Mutating a nanobody against an MmcQ/YjbR family protein

The target is an MmcQ/YjbR family DNA-binding protein from Bacillota.

Target sequence: MGAPGKSQRERVADYALEVYGTEPEYLWENDPSGVFRHPASKKWYSIVMNVSRERLGLEGPGSVEILNVKCGPLLAGSLLEQKGFLPAYHMSKGNWVSVLLDGTLEDGEIFPLLDLSYENVSPKARRRSKKEDAEER

Starting nanobody, numbered sequentially along the chain: EVQLVESGGGLVQPGGSLRLSCTASGMKFYMREAGWYRQAPGNQRELAATIITKFITNYADSVKGRFTISRDKNTVYLQMNSLKPEDTAVYYCHLIMFARGGRRLDYWGQGTQVTVSS

Predicted starting complex, target first:
């Protein structure tokens, strides 16, 4: 039998490891925030944080885990109209949004956004890959 | 290896409805993006609809308000309402997936015929 169910934060880390081959980096002593860095560009494609609900403008006590994803200004504005998305915490609000990792969104709704964020910080090799994919059509 | 199985095409009268399905098998990872493209005889293949998440969709102007794209796990749907003769085409499912290492791969279905005729 497998271990007890994983948290959504843990499943995000598992996905990043399996798909991108990256693990979260803990850059600050005594800070549980995990930074997800693109292996080629070295840019952050996401950061997972535990933040008080008060600091996020949410009702109720305690904290919640969030995932910051880079999506650009047009998409960021659109996503903020939906449940499960907040103005980016800690990151540029023009290009990033915070995604609640409290079960409001299913993994299948979160992982494509993580993919988009990863792709948004990819180097020029991404353009060569698109050419190869187009030739397979 | 990823394989796409499309279904739901057929013959329908103008004003009718059809629901297309595309199920991907052999996927190791989640769908990055999916879509439906269509090609009428003598024309180039054109976009009908795409989806990244239920919050991020895009539609060709010619189908807005009549077609709805959705996804569930490894299946993509296209609900087509108020069908018109100009919607007659072969509809192709398209998936974009990440391979290991974050490489982007495209997959296409074999196509399913939609015919809107009296």
């Amino acid at each position: 039998m497998g271990a007890p169910g994983k948290s959504q934060r843990e499943r995000v880390a598992d996905y990043a490891l399996e798909v991108y081959g990256t693990e979260p980096e803990y850059l600050w002593e005594n800070d549980p925030s995990g930074v997800f860095r693109h292996p080629a560009s070295k840019k952050w494609y996401s950061i997972v944080m535990n933040v008080s609900r008060e600091r996020l403008g949410l009702e109720g006590p305690g904290s919640v885990e969030i995932l910051n994803v880079k999506c650009g200004p047009l998409l960021a504005g659109s996503l903020l109209e939906q449940k499960g998305f907040l103005p980016a915490y800690h990151m540029s609000k023009g290009n990033w949004v915070s995604v609640l990792l409290d079960g409001t969104l299913e993994d299948g709704e979160i992982f494509p956004l993580l993919d988009l964020s990863y792709e948004n910080v990819s180097p020029k090799a991404r353009r060569r890959s698109k050419k190869e994919d187009a030739e397979e059509r | 290896e990823v394989q796409l199985v499309e279904s739901g095409g057929g013959l329908v009268q103008p004003g009718g409805s059809l629901r297309l399905s595309c199920t991907a098998s052999g996927m190791k990872f989640y769908m990055r993006e999916a879509g439906w493209y269509r090609q009428a005889p003598g024309n180039q293949r054109e976009l009908a609809a795409t989806i990244i998440t239920k919050f991020i969709t895009n539609y060709a102007d010619s189908v807005k308000g009549r077609f709805t794209i959705s996804r569930d796990k490894n299946t993509v749907y296209l609900q087509m309402n108020s069908l018109k003769p100009e919607d007659t085409a072969v509809y192709y499912c398209h998936l974009i997936m990440f391979a290991r290492g974050g490489r982007r791969l495209d997959y296409w279905g074999q196509g399913t015929q939609v015919t809107v005729s009296s």

All structures and binding effects described here are computed predictions, not measurements.

1. In the binder's CDR3, Arg104 lies near the like-charged target Lys130, while Leu105 makes no steady contact. Is the binder improved by Arg104Tyr/Leu105Lys? Result: It appears not; predicted binding worsens, and the starting design remains the running best. The mutant has no reliable modelled placement, so its contacts cannot explain the loss.

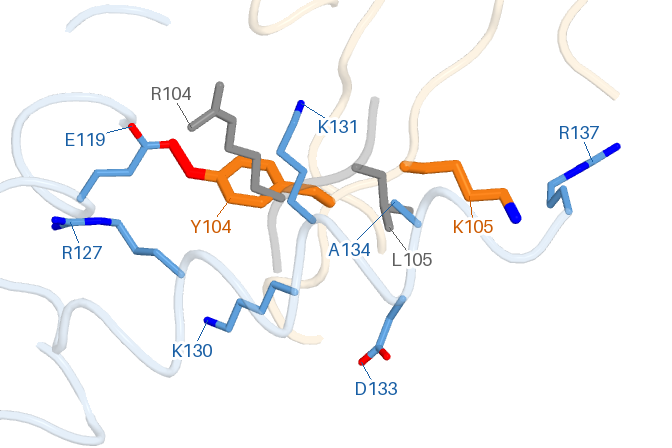
Arg104Tyr/Leu105Lys near target Glu119, Arg127 and Lys130, with old side chains gray, new ones orange and target residues blue. Throughout, dashed lines are the polar contacts of just the one model drawn; the text goes by what most predictions agree on, which may be fewer bonds.

2. Binder Tyr30 in CDR1 rests on target Gly108 and Phe111, and binder Phe55 in CDR2 on target Leu79, Gln82, Phe85 and Leu105. Does Tyr30Met/Phe55Tyr improve recognition? Result: No, predicted recognition worsens greatly, and the binding geometry is uncertain. Losing the ring at 30 may hurt, as may pushing a hydroxyl into the largely nonpolar patch around 55.

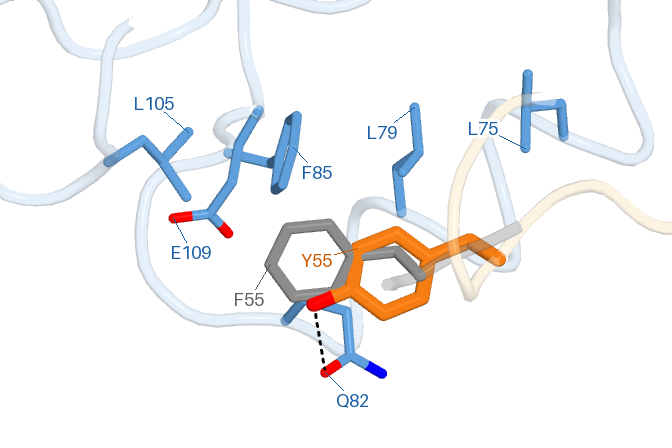
Phe55Tyr with target Leu79, Gln82, Phe85 and Leu105.

3. Imagine a binder differing from the running best only by Phe29Trp/Arg104Ile. This enlarges a CDR1 ring lying against target Glu18 and Val19 and removes the charge near target Lys130. How would its affinity compare? Result: Predicted affinity is lower. No dependable complex emerges to show which mutation is responsible.

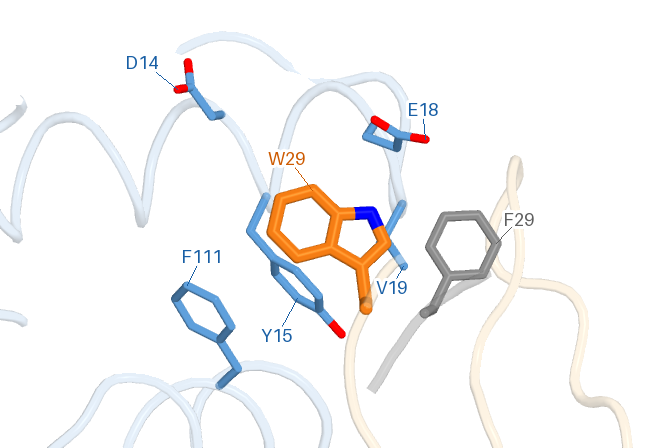
Phe29Trp with target Tyr15, Glu18 and Val19.

4. Binder Arg32 in CDR1 touches target Asp115 and forms a salt bridge with Glu119. Binder Phe98 in CDR3 lies against target Val19, Tyr20, Asp115 and Glu119. Does Arg32Asn/Phe98Met raise binding? Result: It does, by a large predicted margin, and this mutant becomes the running best. Asn32 hydrogen-bonds to target Asp115 and Met98 rests against the same residue, while binder Tyr30 leaves target Gly108. Flexible methionine may suit this partly acidic surface better than a rigid ring, though the two mutations are not separated here.

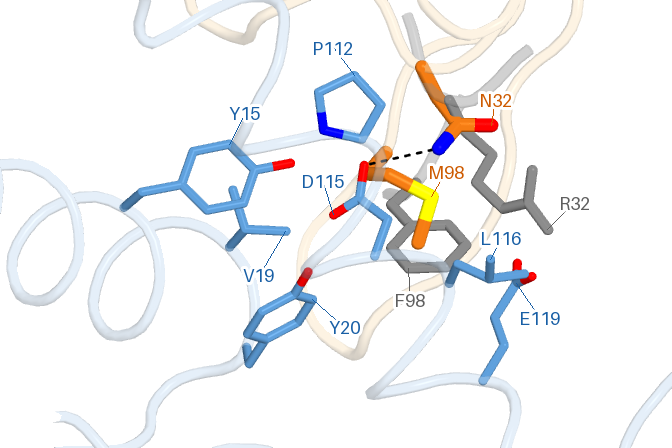
Arg32Asn/Phe98Met with target Val19, Tyr20, Asp115 and Glu119.

5. Binder Tyr30 now contacts target Tyr15 and Phe111, and binder Asn32 bonds to target Asp115. Is a colleague right that Tyr30Asn/Asn32Arg binds more poorly than the running best? Result: Yes, predicted binding is weaker. Arg32 regains its salt bridge with target Glu119, but Asn30 only grazes target Phe111. The lost aromatic packing probably outweighs anything the charge pair adds.

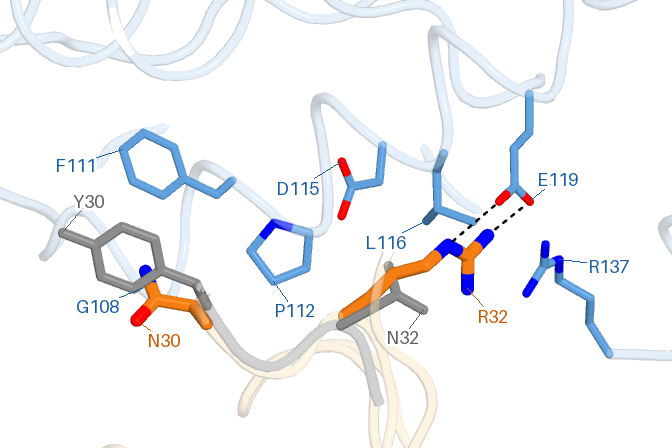
Tyr30Asn/Asn32Arg with target Phe111, Asp115 and Glu119.

6. Binder Met98 touches target Asp115, and binder Arg104 now sits near the positive target Arg128. Is the binder improved by Met98Phe/Arg104Thr? Result: It appears not; computed binding falls sharply, with no trustworthy placement. This fits a preference for methionine at 98, although replacing Arg104 could also be costly.

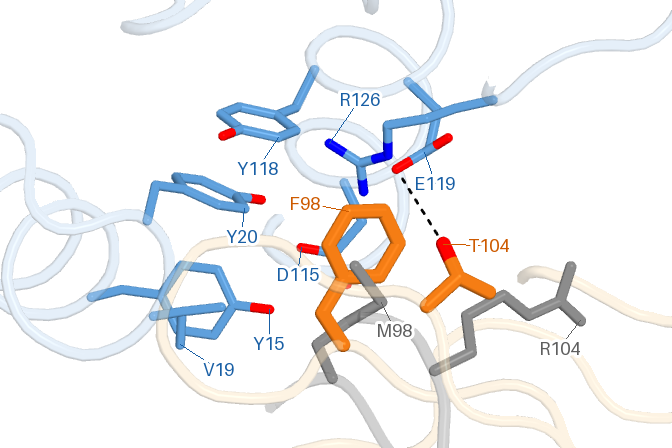
Met98Phe/Arg104Thr with target Val19, Tyr20, Asp115 and Glu119.

7. Tyr30Val/Arg104Lys replaces the binder's ring against target Tyr15 and Phe111 and changes its positive side chain near target Arg128. Does it confer improved recognition? Result: No, modelled recognition worsens. Val30 contacts target Gly108, Phe111 and Pro112 but not Tyr15, and Lys104 forms a salt bridge with target Glu119. These gains may not make up for the missing ring.

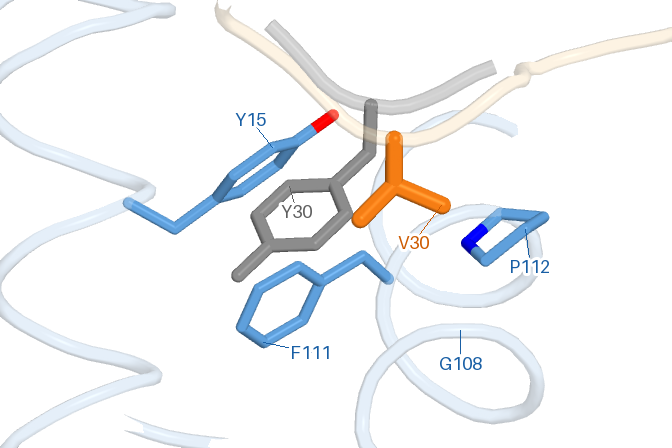
Tyr30Val with target Tyr15, Gly108, Phe111 and Pro112.

8. Binder Asn32 hydrogen-bonds to target Asp115, whereas Asp106 in CDR3 has no steady target partner. How would affinity compare if the running best carried Asn32Arg/Asp106Glu? Result: Predicted affinity is higher, and both mutations are carried forward alongside Met98. Arg32 lies against target Asp115 and Leu116 and forms a salt bridge with Glu119. A long, positive side chain plausibly suits this acidic helix face. Glu106 makes no lasting contact, but an indirect contribution cannot be excluded.

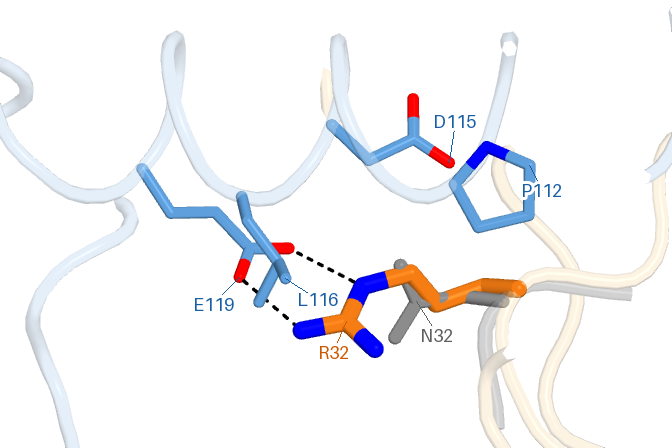
Asn32Arg with target Asp115, Leu116 and Glu119.

9. Binder Arg32 pairs with target Glu119, and Ile56 in CDR2 leans on target Leu75. Does Arg32Asn/Ile56Asp raise binding? Result: It doesn't; predicted binding drops steeply, and the complex is poorly defined. Asn32 is tolerated in mutant 4, so suspicion falls more on placing a carboxylate beside a leucine, though the loss of arginine may add to the cost.

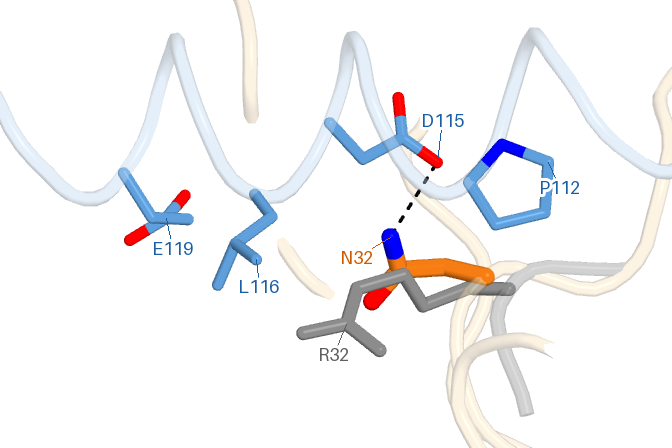
Arg32Asn with target Asp115, Leu116 and Glu119.

10. Binder Lys28 in CDR1 forms a salt bridge with target Glu18, while Thr57 in CDR2 has no steady contact. Is it true, as a colleague thinks, that Lys28Arg/Thr57Ile binds more poorly? Result: Yes, according to the prediction. Arg28 keeps the bridge and Ile57 finds no partner. Binder Tyr30, however, trades target Glu18 and Val19 for Gly108, losing a hydrogen bond to Glu18, while binder Phe29 takes over the vacated contacts. This CDR1 rearrangement may explain the decline.

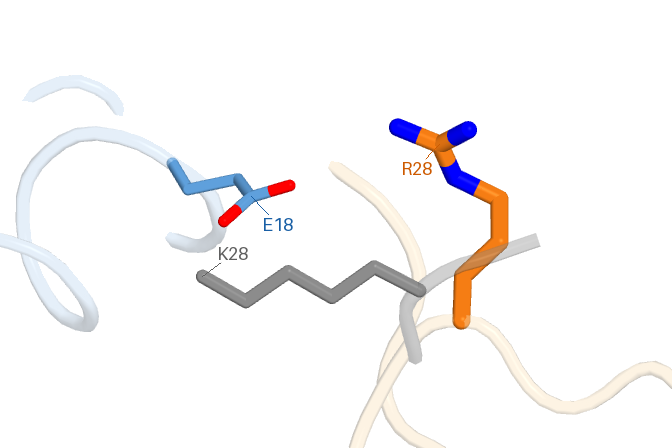
Lys28Arg with target Glu18.

11. Binder Arg32 meets target Asp115, Leu116 and Glu119, and binder Phe55 covers the patch around target Phe85. Is the binder improved by Arg32Leu/Phe55Asn? Result: It appears not; expected binding is far weaker, with no convincing arrangement. Either mismatch could contribute: a nonpolar residue facing acids, or a small polar one facing a hydrophobic patch.

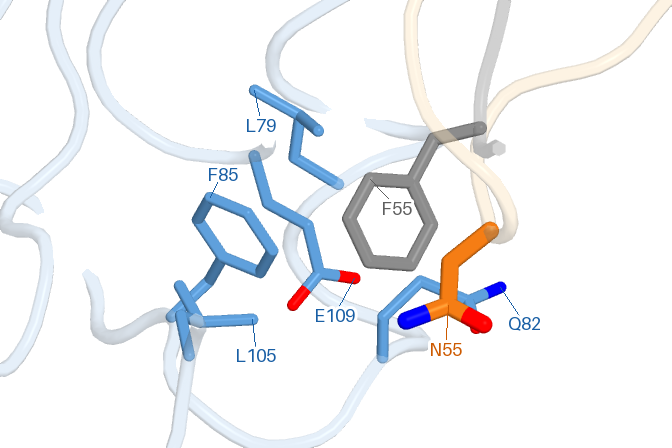
Phe55Asn with target Leu79, Gln82, Phe85 and Leu105.

12. Binder Lys54 in CDR2 lies against target Glu109, and binder Arg32 bridges to target Glu119. Does Arg32Lys/Lys54Asp give better recognition? Result: No, predicted recognition is much worse. Lys32 keeps the salt bridge but loses target Leu116, Asp54 has no stable contact, and CDR1 rearranges as in mutant 10. Repulsion between Asp54 and target Glu109 is a plausible cause, perhaps compounded by poorer packing at 32.

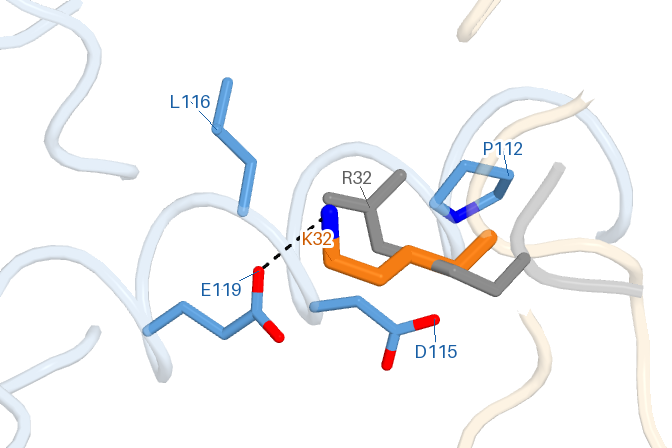
Arg32Lys with target Asp115, Leu116 and Glu119.

13. Binder Ile52 in CDR2 just brushes target Pro112 and Leu116, while binder Phe55 sits on target Leu79, Gln82, Phe85 and Leu105. How would an Ile52Trp/Phe55Arg mutant compare in affinity? Result: Its computed affinity is far lower, and its placement is unresolved. Arginine probably suits the nonpolar patch poorly, and tryptophan may be too bulky at 52.

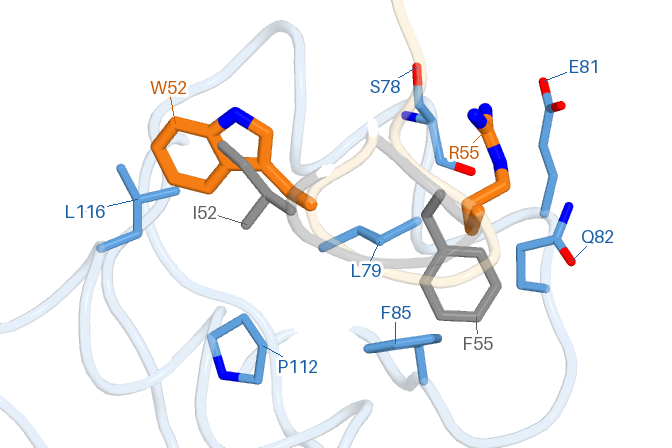
Ile52Trp/Phe55Arg with target Leu79, Phe85, Pro112 and Leu116.

14. Binder Tyr30 contacts target Tyr15, Glu18, Val19 and Phe111, with a hydrogen bond to Glu18, which also pairs with binder Lys28. Does Lys28Arg/Tyr30Ala raise binding? Result: It doesn't; it greatly lowers predicted binding. Arg28 retains the salt bridge, but Ala30 scarcely reaches target Tyr15, and binder Phe29 settles onto target Glu18 and Val19. Mutant 10 shares Lys28Arg and suffers less, which suggests that the tyrosine matters.

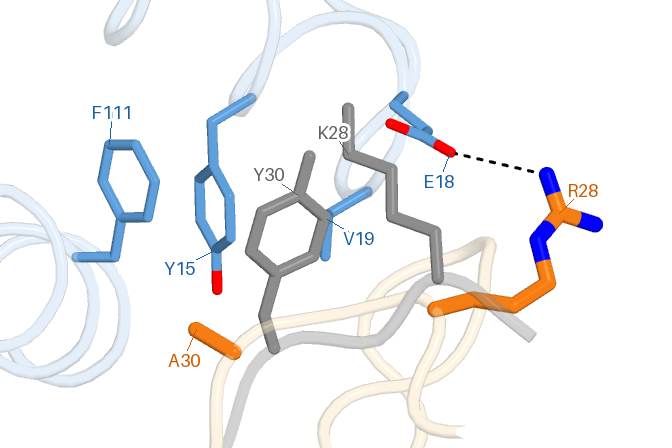
Lys28Arg/Tyr30Ala with target Tyr15, Glu18, Val19 and Phe111.

15. Binder Thr53 in CDR2 nestles against target Glu109, Pro112 and Leu113, and Arg100 in CDR3 skims target Glu18 and Val19. A colleague expects Thr53Asp/Arg100Lys to bind more poorly; is that so? Result: Yes, predicted binding is far poorer, and no reliable complex forms in the model. Lys100 preserves charge, so the likelier problem is an aspartate in a partly nonpolar site beside target Glu109.

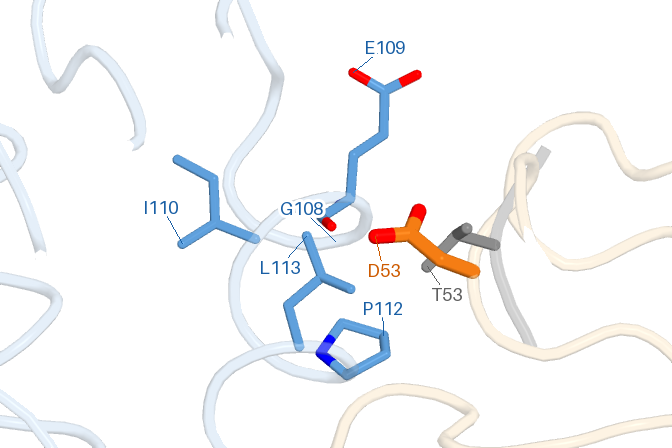
Thr53Asp with target Glu109, Pro112 and Leu113.

16. Binder Ala99 in CDR3 lightly touches target Val19, and binder Thr53 abuts target Glu109, Pro112 and Leu113. Is the binder improved by Thr53His/Ala99Trp? Result: It appears not; modelled binding is much weaker, and the geometry is doubtful. Both mutations add bulk, so crowding at either site is possible.

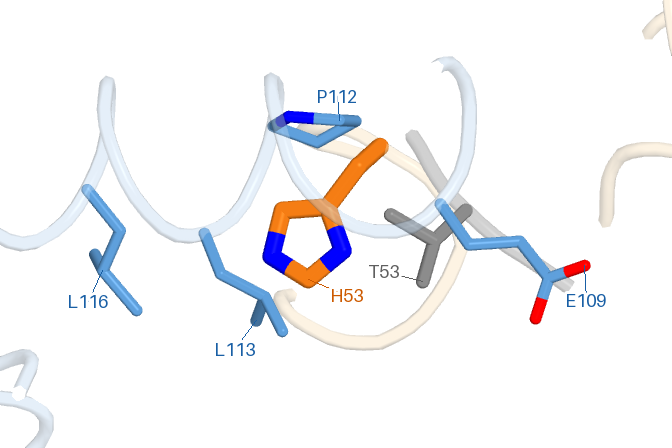
Thr53His with target Glu109, Pro112, Leu113 and Leu116.

17. Binder Lys54 touches target Glu109, and binder Phe55 spans target Leu79, Gln82, Phe85 and Leu105. Does Lys54Tyr/Phe55Ile improve recognition? Result: No, predicted recognition worsens greatly. Tyr54 still meets target Glu109, but Ile55 loses both leucines. The binder shifts, its Tyr30 leaving target Glu18 and Val19 and its Arg100 bonding to that glutamate's backbone. Isoleucine may be too short to span the patch, and the charge lost at 54 may also count.

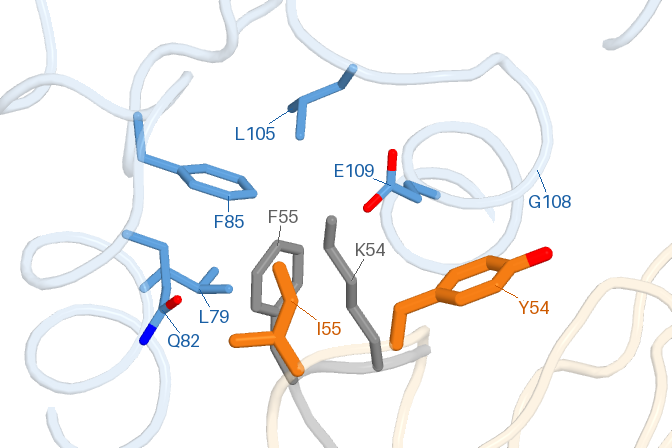
Lys54Tyr/Phe55Ile with target Leu79, Gln82, Phe85, Leu105 and Glu109.

18. Imagine the running best with Arg32His/Thr53His, replacing its salt bridge partner for target Glu119 and its small residue against target Pro112 and Leu113. How would affinity compare? Result: Predicted affinity is far lower, without a credible placement. Histidine is probably too short and too weakly charged to replace arginine, and crowding at 53 would fit mutant 16 as well.

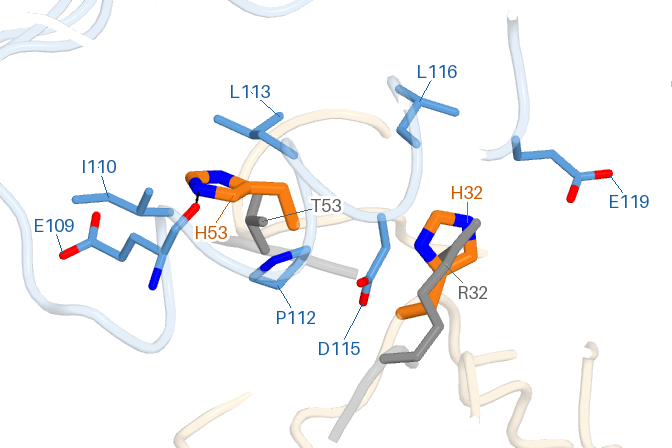
Arg32His/Thr53His with target Pro112, Leu113, Asp115 and Glu119.

The best design overall is mutant 8, which differs from the start by Phe98Met/Asp106Glu, position 32 having returned to arginine. It is predicted to bind far better than the start, with moderate confidence in the modelled interface.

Final sequence: EVQLVESGGGLVQPGGSLRLSCTASGMKFYMREAGWYRQAPGNQRELAATIITKFITNYADSVKGRFTISRDKNTVYLQMNSLKPEDTAVYYCHLIMMARGGRRLEYWGQGTQVTVSS

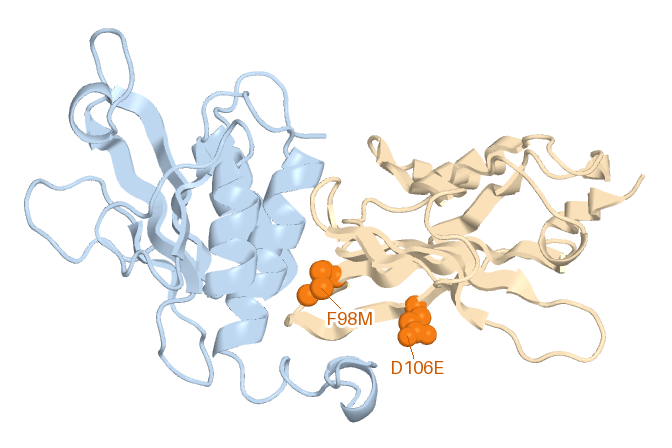
The final complex, with the target pale blue, the binder pale orange and the Phe98Met/Asp106Glu side chains as orange spheres.

Because mutations come in pairs, preferences at single positions remain inferences. In CDR1, the predictions favor Lys28 opposite target Glu18, an aromatic Tyr30 against target Tyr15, Glu18, Val19 and Phe111, and a long, positive Arg32 reaching target Glu119. In CDR2, they favor a small, neutral Thr53 against target Pro112 and Leu113, a positive Lys54 beside target Glu109, a nonpolar ring at 55 across target Leu79, Phe85 and Leu105, and a hydrophobic Ile56 on target Leu75. In CDR3, they favor flexible methionine over phenylalanine at 98, beside target Asp115, while binder Gly101 and Gly102 make backbone hydrogen bonds to target Val19.

The predictions argue against acidic residues at binder positions 53, 54 and 56, extra bulk at 53, and replacing Tyr30 or Phe55. Nor does any mutant that replaces binder Arg104 improve predicted binding, despite the positive target residues nearby.